# Substitutions in a helical minibinder against an IrrE N-terminal-like domain

An exposed tyrosine with an acidic residue on either side is the most distinctive feature of the site studied here. It belongs to an IrrE N-terminal-like domain-containing protein from Actinomycetes. The binder is a 71-residue, three-helix minibinder. All structures and outcomes below are computed, not measured: the effect of each sequence change was inferred from how a structure prediction model rated the interface.

Target: MLTLKNKGGETVGITLNQLYQIAENAELNIIETPLNDDEMGYYDDSTHTILLDNTLNDRQKKCTLAHELVHAKHHDSNHDKRTEARTIRETANWLIDPLEYATIEQLYEGNGTLMALELDITMQVLDDYQHILASRF

Starting design: MSELERRLEALENEYERRMSSRSLGEMSRPARARAIAAGGALGKLQEAIENGDDESAERYISLIEKILEKL

Structure prediction before any mutation:
Amino acid sequence: MLTLKNKGGETVGITLNQLYQIAENAELNIIETPLNDDEMGYYDDSTHTILLDNTLNDRQKKCTLAHELVHAKHHDSNHDKRTEARTIRETANWLIDPLEYATIEQLYEGNGTLMALELDITMQVLDDYQHILASRF
Amino acid sequence: MSELERRLEALENEYERRMSSRSLGEMSRPARARAIAAGGALGKLQEAIENGDDESAERYISLIEKILEKL
């Protein structure tokens, strides 16, 4: 299969539609419904079901769905601090291509808001990634 | 009342039965997730029936049954 670049002609980052396709291929159920105020998503391994809060915008939904898919990949039955920390790191590394990040960081001179918009992620995921980079140096 | 509407009613009754002695705040997080998922899926089932989308309705029925077994 020839990989088509997304419409922008840049290095391909994963899209929300691709994440939905990954969920479908993994036979996961996605239910978009009101969640409580402190949650954007949840994964229940016993029913293979991902919950997404139905007020999320597309960028939030992309980042949240990716997060829950990482839980699903690991068959997490518990969302303790260690499991969440691993999931946060894995999600950031999945959604952000290091080469694209370096290019965009130079372009926007470290302006986080512009970088997050260009990378098509939430500020939280960008912050997570930057912490990962800082911990390596 | 159509067959799908009867099945929706039966699932709503089963949901209420399983929830009758519980509150979301007292449930474990996984159980609370399943309760929320079942409630959301029941809403989607009702929408599918109203829209005449029998294929989606059958999928939601199957999902709700699976969730309720573990609720």

## The starting interface

The tyrosine is Tyr42 of the target, with Glu39 and Asp44 close by. Strand residues Asn29, Ile31, Thr33, Thr49 and Leu51 and the loop residues Ser46 and Thr47 complete most of the surface.

Helix 2 of the binder covered the tyrosine. Its Arg29 paired with Glu39 and lay over Tyr42, Ala33 also touched Tyr42, and Arg34 formed a salt bridge with Asp44. Ile36 and Ala37 met Leu51. From helix 3, Leu63 covered Asn29 and Ile31, while Lys66, Ile67 and Lys70 lined the Ser46–Thr47 loop. This design was the first current lead.

## P30V + L63P + K66R

In helix 2, Pro30 grazed Tyr42 and Asp44. In helix 3, Leu63 rested on Asn29 and Ile31, and Lys66 hydrogen-bonded to the backbone of Thr47 and to His48. The P30V + L63P + K66R variant was predicted to lose much of its affinity, and the lead was unchanged. The model placed the variant without confidence, so its contacts could not be read. Proline is poorly tolerated within helices, which may have contributed at position 63.

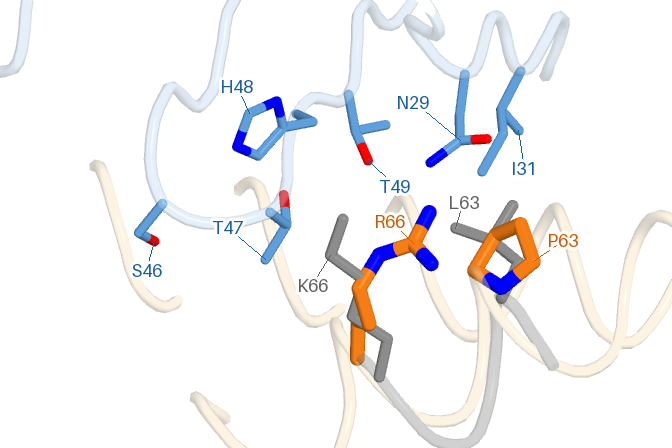
Close-up of L63P and K66R with target residues Asn29, Ile31, Ser46, Thr47, His48 and Thr49; old side chains are gray, new ones orange and target residues blue. Throughout, dashed lines are the polar contacts of just the one model drawn; the text goes by what most predictions agree on, which may be fewer bonds.

## R18K + K70L

Arg18, in helix 1, had no steady contact with the target. Lys70, near the end of helix 3, lay against Ser46 and Thr47. With R18K + K70L adopted, the target was expected to be held more tightly, and both substitutions were carried forward. Leu70 touched the loop only lightly and Arg34 no longer rested on Thr47, but Lys66 gained a hydrogen bond to the backbone of Ser46. These mixed changes do not settle where the gain came from.

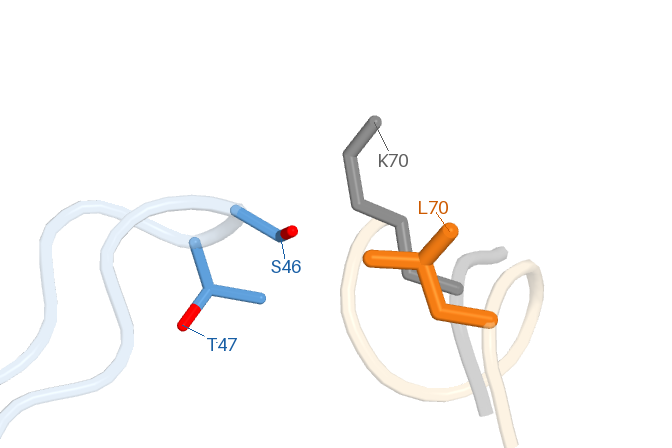
Close-up of K70L beside target residues Ser46 and Thr47.

## R34F + K66A

Arg34 held Asp44 through a salt bridge and Ser46 through a hydrogen bond. Lys66 bonded to the backbone of Ser46 and covered Thr47. Checked in silico, R34F + K66A looked like a severe binder downgrade, and neither substitution was kept. No reliable placement emerged. Both changes removed a positive charge, and phenylalanine cannot form a salt bridge with Asp44, a likely part of the loss.

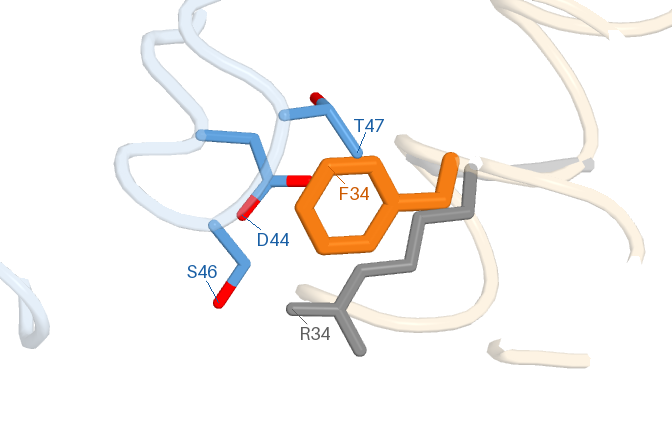
Close-up of R34F, with the variant laid onto the earlier design's pose, near target residues Asp44, Ser46 and Thr47.

## A33V + R34E + I36A

All three positions are in helix 2: Ala33 sat on Tyr42, Arg34 was paired with Asp44, and Ile36 covered Leu51. Grafting A33V + R34E + I36A onto the current lead was predicted to loosen its grip on the target greatly, so the lead stood. Val33 reached Leu51 as well as Tyr42, but Ala36 only skimmed Thr33, Pro34 and Leu35, and the binder's Ile67 lost Thr47. Glu34 put a negative charge close to Asp44, and repulsion there probably contributed.

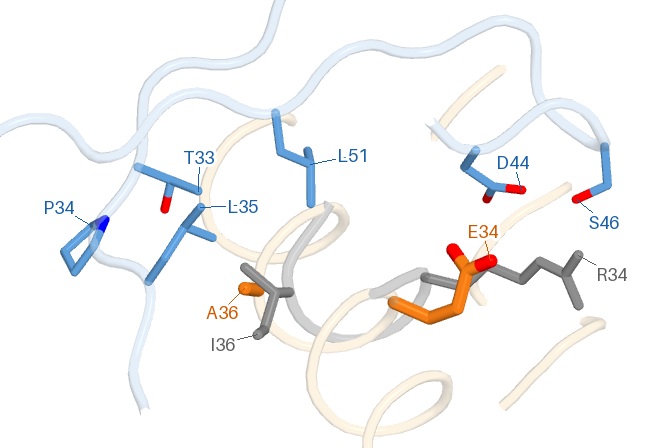
Close-up of R34E and I36A with target residues Thr33, Pro34, Leu35, Asp44, Ser46 and Leu51.

## A37L + K66T

Ala37 made a small contact with Leu51, while Lys66 reached the backbone of Ser46 and the side of Thr47. Judged against the current lead, the A37L + K66T variant's predicted hold on the target was far looser, and it was set aside. Its pose was too uncertain to show which contacts survived. Leucine is bulkier than alanine and threonine is shorter than lysine, but the contributions cannot be separated.

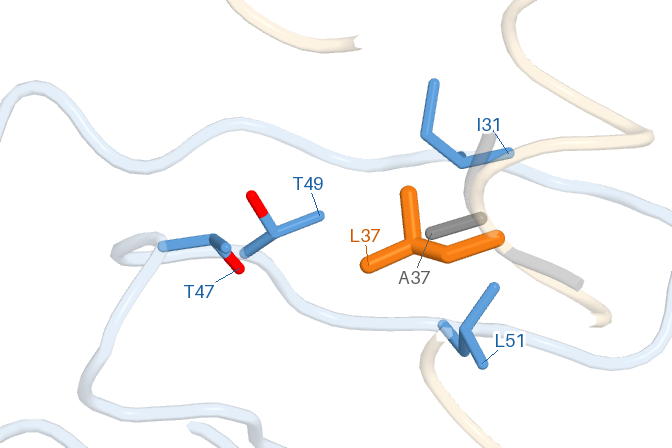
Close-up of A37L with target residues Ile31, Thr47, Thr49 and Leu51.

## R29P + P30F + A37M

Arg29 paired with Glu39 and covered Tyr42, its neighbor Pro30 grazed the same tyrosine, and Ala37 touched Leu51. The R29P + P30F + A37M variant was predicted to lose affinity, and the lead did not change. Met37 spread over Tyr42, Asp44, Thr49 and Leu51, and Phe30 brushed Tyr42 and Ser77. Pro29, however, had no steady contact, and Lys66 came away from Thr47. Losing the charge pair with Glu39 plausibly outweighed the added contacts.

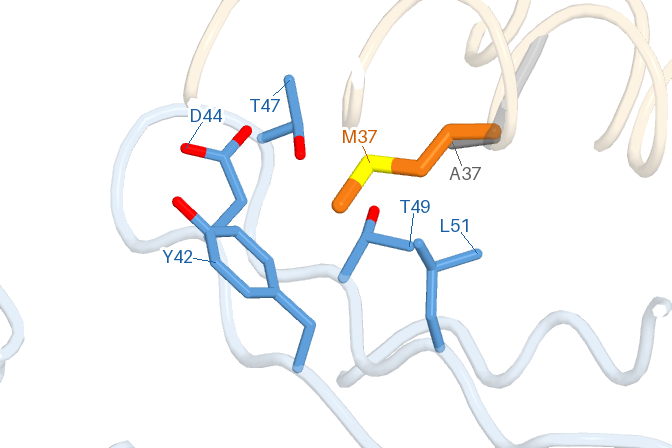
Close-up of A37M with target residues Tyr42, Asp44, Thr47, Thr49 and Leu51.

## A33V + R34I + L70F

Ala33 lay on Tyr42, Arg34 bridged to Asp44 and bonded to Ser46, and Leu70 lightly touched Ser46 and Thr47. With A33V + R34I + L70F adopted, the target was expected to be held much more weakly, and none of the three was retained. The pose was not dependable enough to read contacts. Isoleucine carries no charge to answer Asp44, which may explain part of the drop.

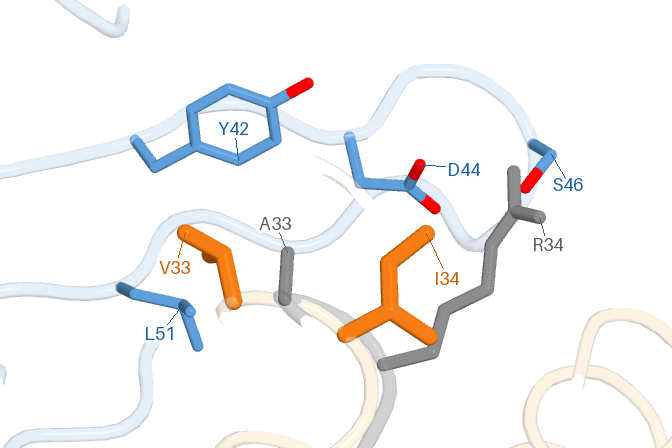
Close-up of A33V and R34I with target residues Tyr42, Asp44, Ser46 and Leu51.

## R29V + R34Q + L70I

Here both arginines facing the acids were replaced: Arg29, paired with Glu39, and Arg34, paired with Asp44. Leu70 made slight contact with the Ser46–Thr47 loop. Checked in silico, R29V + R34Q + L70I looked like a severe binder downgrade, leaving the lead in place. Val29 still covered Tyr42, Gln34 hydrogen-bonded to Asp44 and Ser46, and Ile70 touched the loop as lightly as before. Both salt bridges were gone, the likeliest reason for the decline.

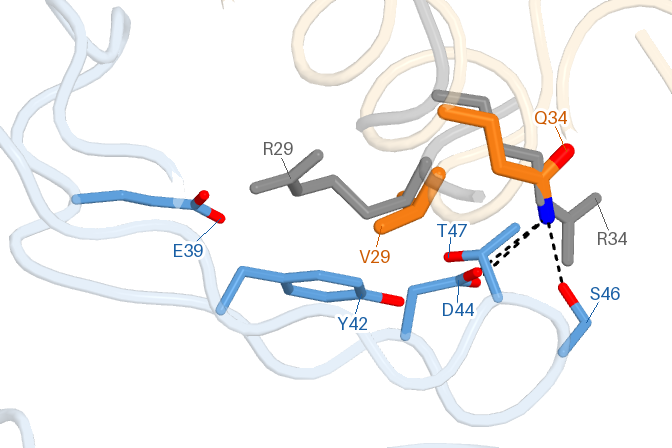
Close-up of R29V and R34Q with target residues Glu39, Tyr42, Asp44, Ser46 and Thr47.

## K66R + I67R + L70G

These helix 3 positions all faced the loop: Lys66 bonded to the backbone of Ser46, while Lys66 and Ile67 both covered Thr47, and Leu70 lay at the edge. Grafting K66R + I67R + L70G onto the current lead was predicted to loosen its grip greatly, and the substitutions were dropped. No trustworthy pose was obtained. I67R exchanged a greasy side chain for a charged one and L70G removed a side chain, either of which could have hurt.

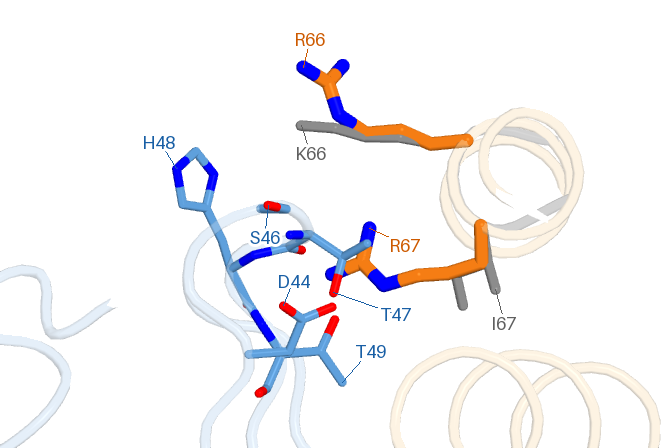
Close-up of K66R and I67R, with the variant laid onto the earlier design's pose, near target residues Asp44, Ser46, Thr47, His48 and Thr49.

## G40Y + K66F + L70T

Gly40, in helix 2, came near Ile31 and Thr33. Lys66 and Leu70 held their places by the loop. Judged against the current lead, the G40Y + K66F + L70T variant's predicted hold on the target was far looser, and the lead remained. The new contacts could not be assigned with confidence. Tyrosine is far larger than glycine, so crowding at position 40 is possible but unproven.

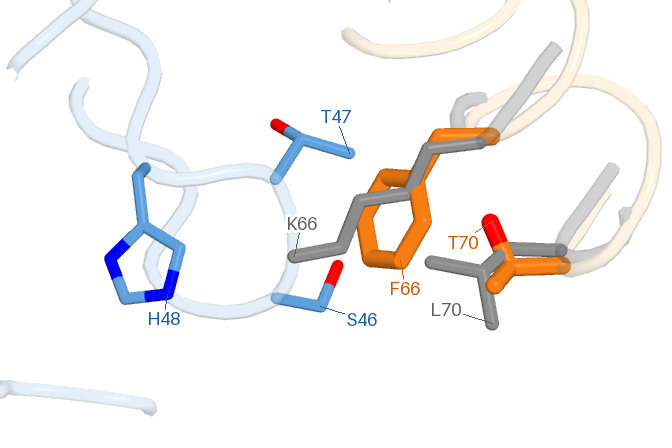
Close-up of K66F and L70T with target residues Ser46, Thr47 and His48.

## A33I + L63T

Ala33 touched Tyr42, and Leu63 covered Asn29 and Ile31. The A33I + L63T variant was predicted to lose much of its affinity and was not carried forward. Ile33 added Leu51 to its contact with Tyr42. Thr63 hydrogen-bonded to Asn29 but no longer covered Ile31, and Lys66 lost its bond to the backbone of Ser46. Threonine's smaller, more polar side chain probably suited Ile31 less well.

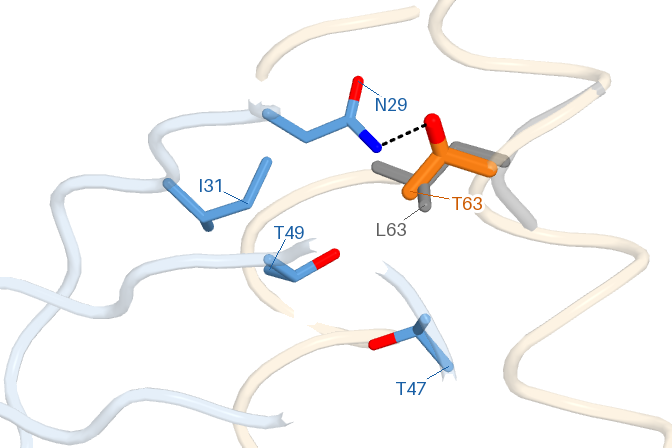
Close-up of L63T with target residues Asn29, Ile31, Thr47 and Thr49.

## R7Q + A33M + E55K

Ala33 met only Tyr42. Arg7, in helix 1, and Glu55, in helix 3, had no steady contact with the target. With R7Q + A33M + E55K adopted, the target was expected to be held much more tightly, and all three substitutions entered the lead. Met33 touched Glu39, Tyr42 and Leu51, whereas Gln7 and Lys55 remained without steady contacts. Methionine's longer, greasy side chain offers a likely reason, though its partners were not tested apart.

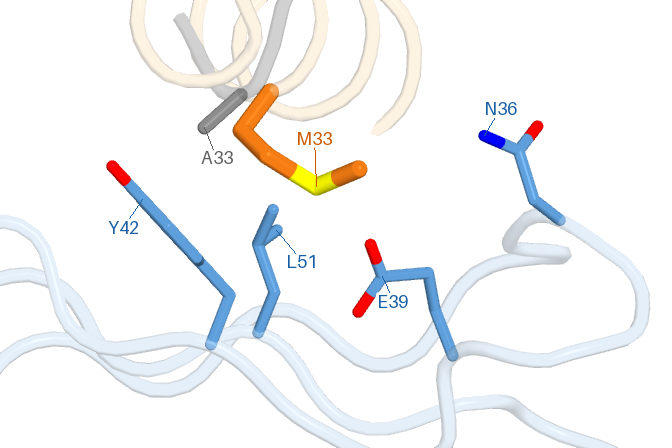
Close-up of A33M with target residues Asn36, Glu39, Tyr42 and Leu51.

## E26G + M33A

Glu26, in a loop of the binder, did not steadily touch the target; Met33 covered Glu39, Tyr42 and Leu51. Checked in silico, E26G + M33A looked like a severe binder downgrade, and Met33 stayed in the lead. Ala33 kept only Tyr42, although the binder's Ile36 moved onto Leu51. Gly26 made no steady contact. The smaller side chain at 33 probably accounts for some of the loss, but a separate effect of E26G cannot be excluded.

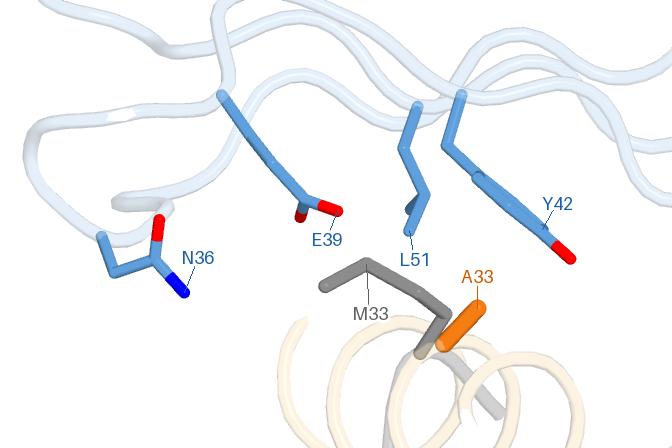
Close-up of M33A with target residues Asn36, Glu39, Tyr42 and Leu51.

## M33F + K66S

Met33 spanned Glu39, Tyr42 and Leu51, and Lys66 lay along Thr47. Grafting M33F + K66S onto the current lead was predicted to loosen its grip on the target, so both original residues stayed. Phe33 met the same three target residues, and the binder's Arg32 gained a salt bridge with Asp37. Ser66 had no steady contact. Serine's shorter side chain may have cost the hold on Thr47, but a penalty from phenylalanine remains possible.

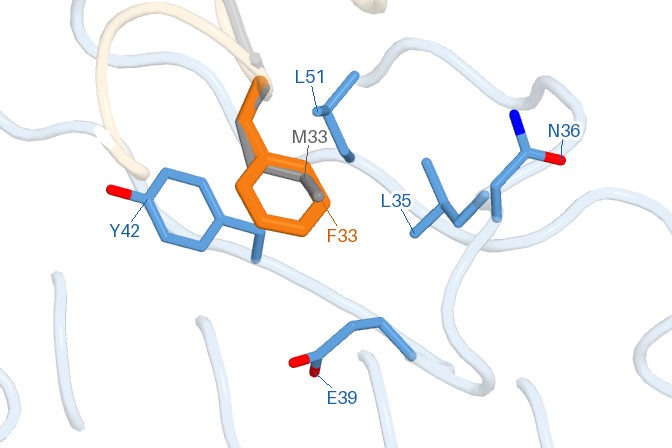
Close-up of M33F with target residues Leu35, Asn36, Glu39, Tyr42 and Leu51.

## G40A + K44L + S62N

Gly40 came near Ile31 and Thr33, while Lys44, farther along helix 2, and Ser62, in helix 3, had no steady contact. Judged against the current lead, the G40A + K44L + S62N variant's predicted hold on the target was firmer, and all three substitutions were carried forward. Ala40 rested on Thr33, Leu44 lightly touched Ile31, and Asn62 made no steady contact. The small greasy additions near the strands may have helped.

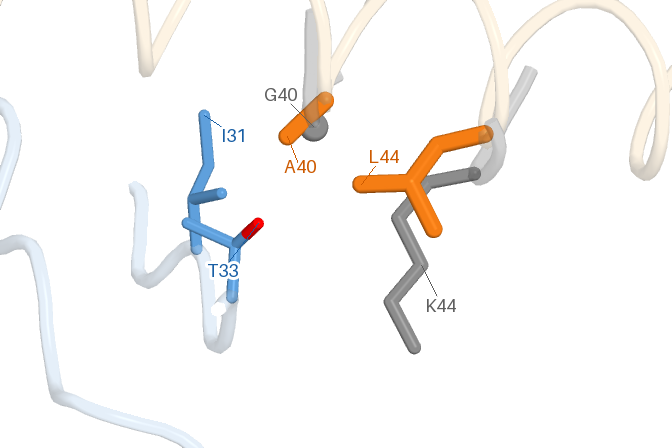
Close-up of G40A and K44L with target residues Ile31 and Thr33.

## P30L + R34I

Pro30 skimmed Tyr42, and Arg34 kept its salt bridge with Asp44 and hydrogen bond to Ser46. The P30L + R34I variant was predicted to lose much of its affinity, and the lead was unaltered. Its interface was not placed reliably. As isoleucine is uncharged, the lost pairing with Asp44 is a reasonable suspect.

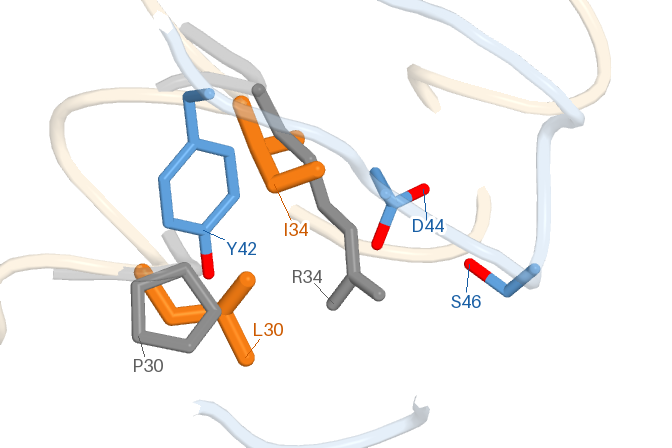
Close-up of P30L and R34I with target residues Tyr42, Asp44 and Ser46.

## R34K + L63E + I67L

Arg34 bridged to Asp44 and bonded to Ser46, Leu63 lay on Asn29, and Ile67 covered Thr47. With R34K + L63E + I67L adopted, the target was expected to be held much more weakly, and no substitution was kept. Lys34 preserved the salt bridge but not the bond to Ser46. Glu63 and Leu67 kept their predecessors' contacts, while the binder's Arg59 lost its bond to the backbone of Leu28. These modest changes do not fully explain so large a drop.

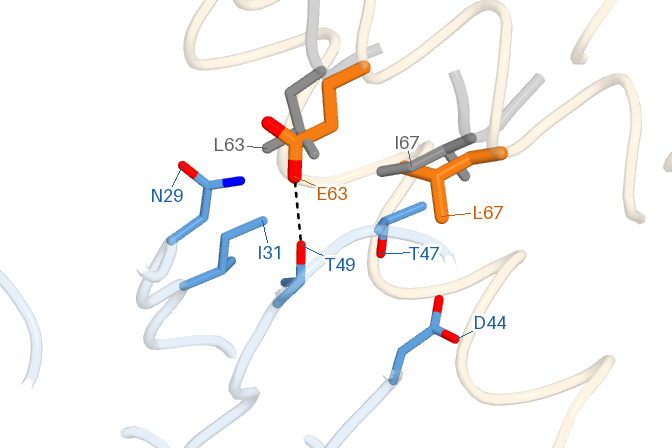
Close-up of L63E and I67L with target residues Asn29, Ile31, Asp44, Thr47 and Thr49.

## R29N + I36S + L63H

Arg29 paired with Glu39 over Tyr42, Ile36 skimmed Thr33, Pro34 and Leu35, and Leu63 covered Asn29. Checked in silico, R29N + I36S + L63H looked like a binder downgrade, and the lead was retained. His63 gained Ile31 and Thr49, including a hydrogen bond to Thr49, and Leu70 settled on Ser46. Yet Asn29 only grazed Glu39 and Tyr42, Ser36 kept just a light touch on Thr33, and Arg34, Ala37 and Ala40 each lost a contact. The missing charge at 29 may have mattered most.

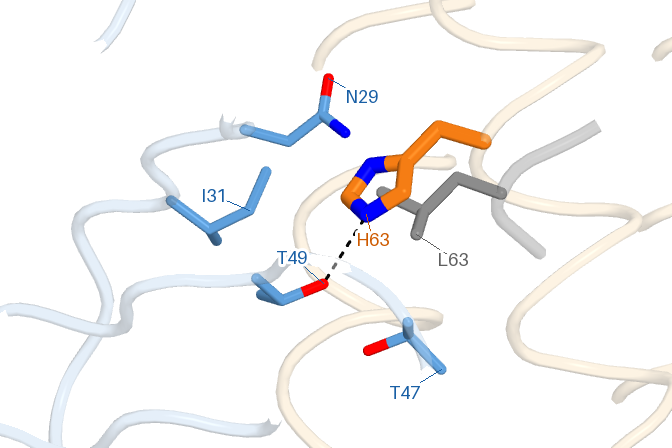
Close-up of L63H with target residues Asn29, Ile31, Thr47 and Thr49.

## The overall best design

The best design was the lead that followed G40A + K44L + S62N. It combined R7Q, R18K, A33M, G40A, K44L, E55K, S62N and K70L, and its predicted hold on the target was far firmer than that of the starting design.

Final design: MSELERQLEALENEYERKMSSRSLGEMSRPARMRAIAAGAALGLLQEAIENGDDKSAERYINLIEKILELL

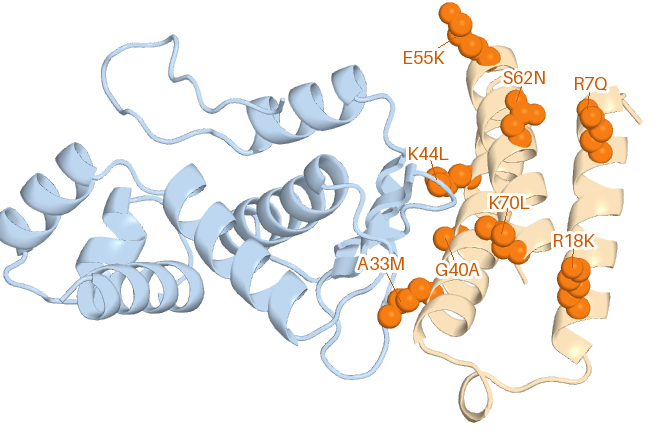
The whole final complex, with the target pale blue, the binder pale orange, and side chains that differ from the start shown as orange spheres.

## What this target wants from a binder

The predictions favor a helix that sets positive charge against the two acids and a greasy side chain between them. Arg29 faces Glu39 and Tyr42, and Arg34 faces Asp44 and Ser46. Every replacement tried at either position came with a predicted loss, even lysine at 34, which kept the salt bridge. Other substitutions were always present, so the share owed to each arginine is uncertain.

Position 33 favors a long, flexible, greasy side chain. Methionine came with a large predicted gain, and returning to alanine came with a large loss. Valine, isoleucine and phenylalanine appeared only in weaker variants, but always alongside changes at other contact positions.

Near the strands, the predictions favor small residues at 37 and 40: alanine at both, with leucine and methionine at 37 and tyrosine at 40 seen only in losing combinations. Leucine is favored at 63, over Asn29; proline, threonine, glutamate and histidine all accompanied losses there.

Along the Ser46–Thr47 loop, lysine at 66 and isoleucine at 67 are the safest choices. Position 70 is less clear: leucine arrived with a gain despite touching less than lysine had.

Above all, the predictions advise against a negative charge facing Asp44, the loss of either arginine, and the assumption that more contacts mean a better binder. Several variants gained contacts in one place and were still predicted to bind more weakly.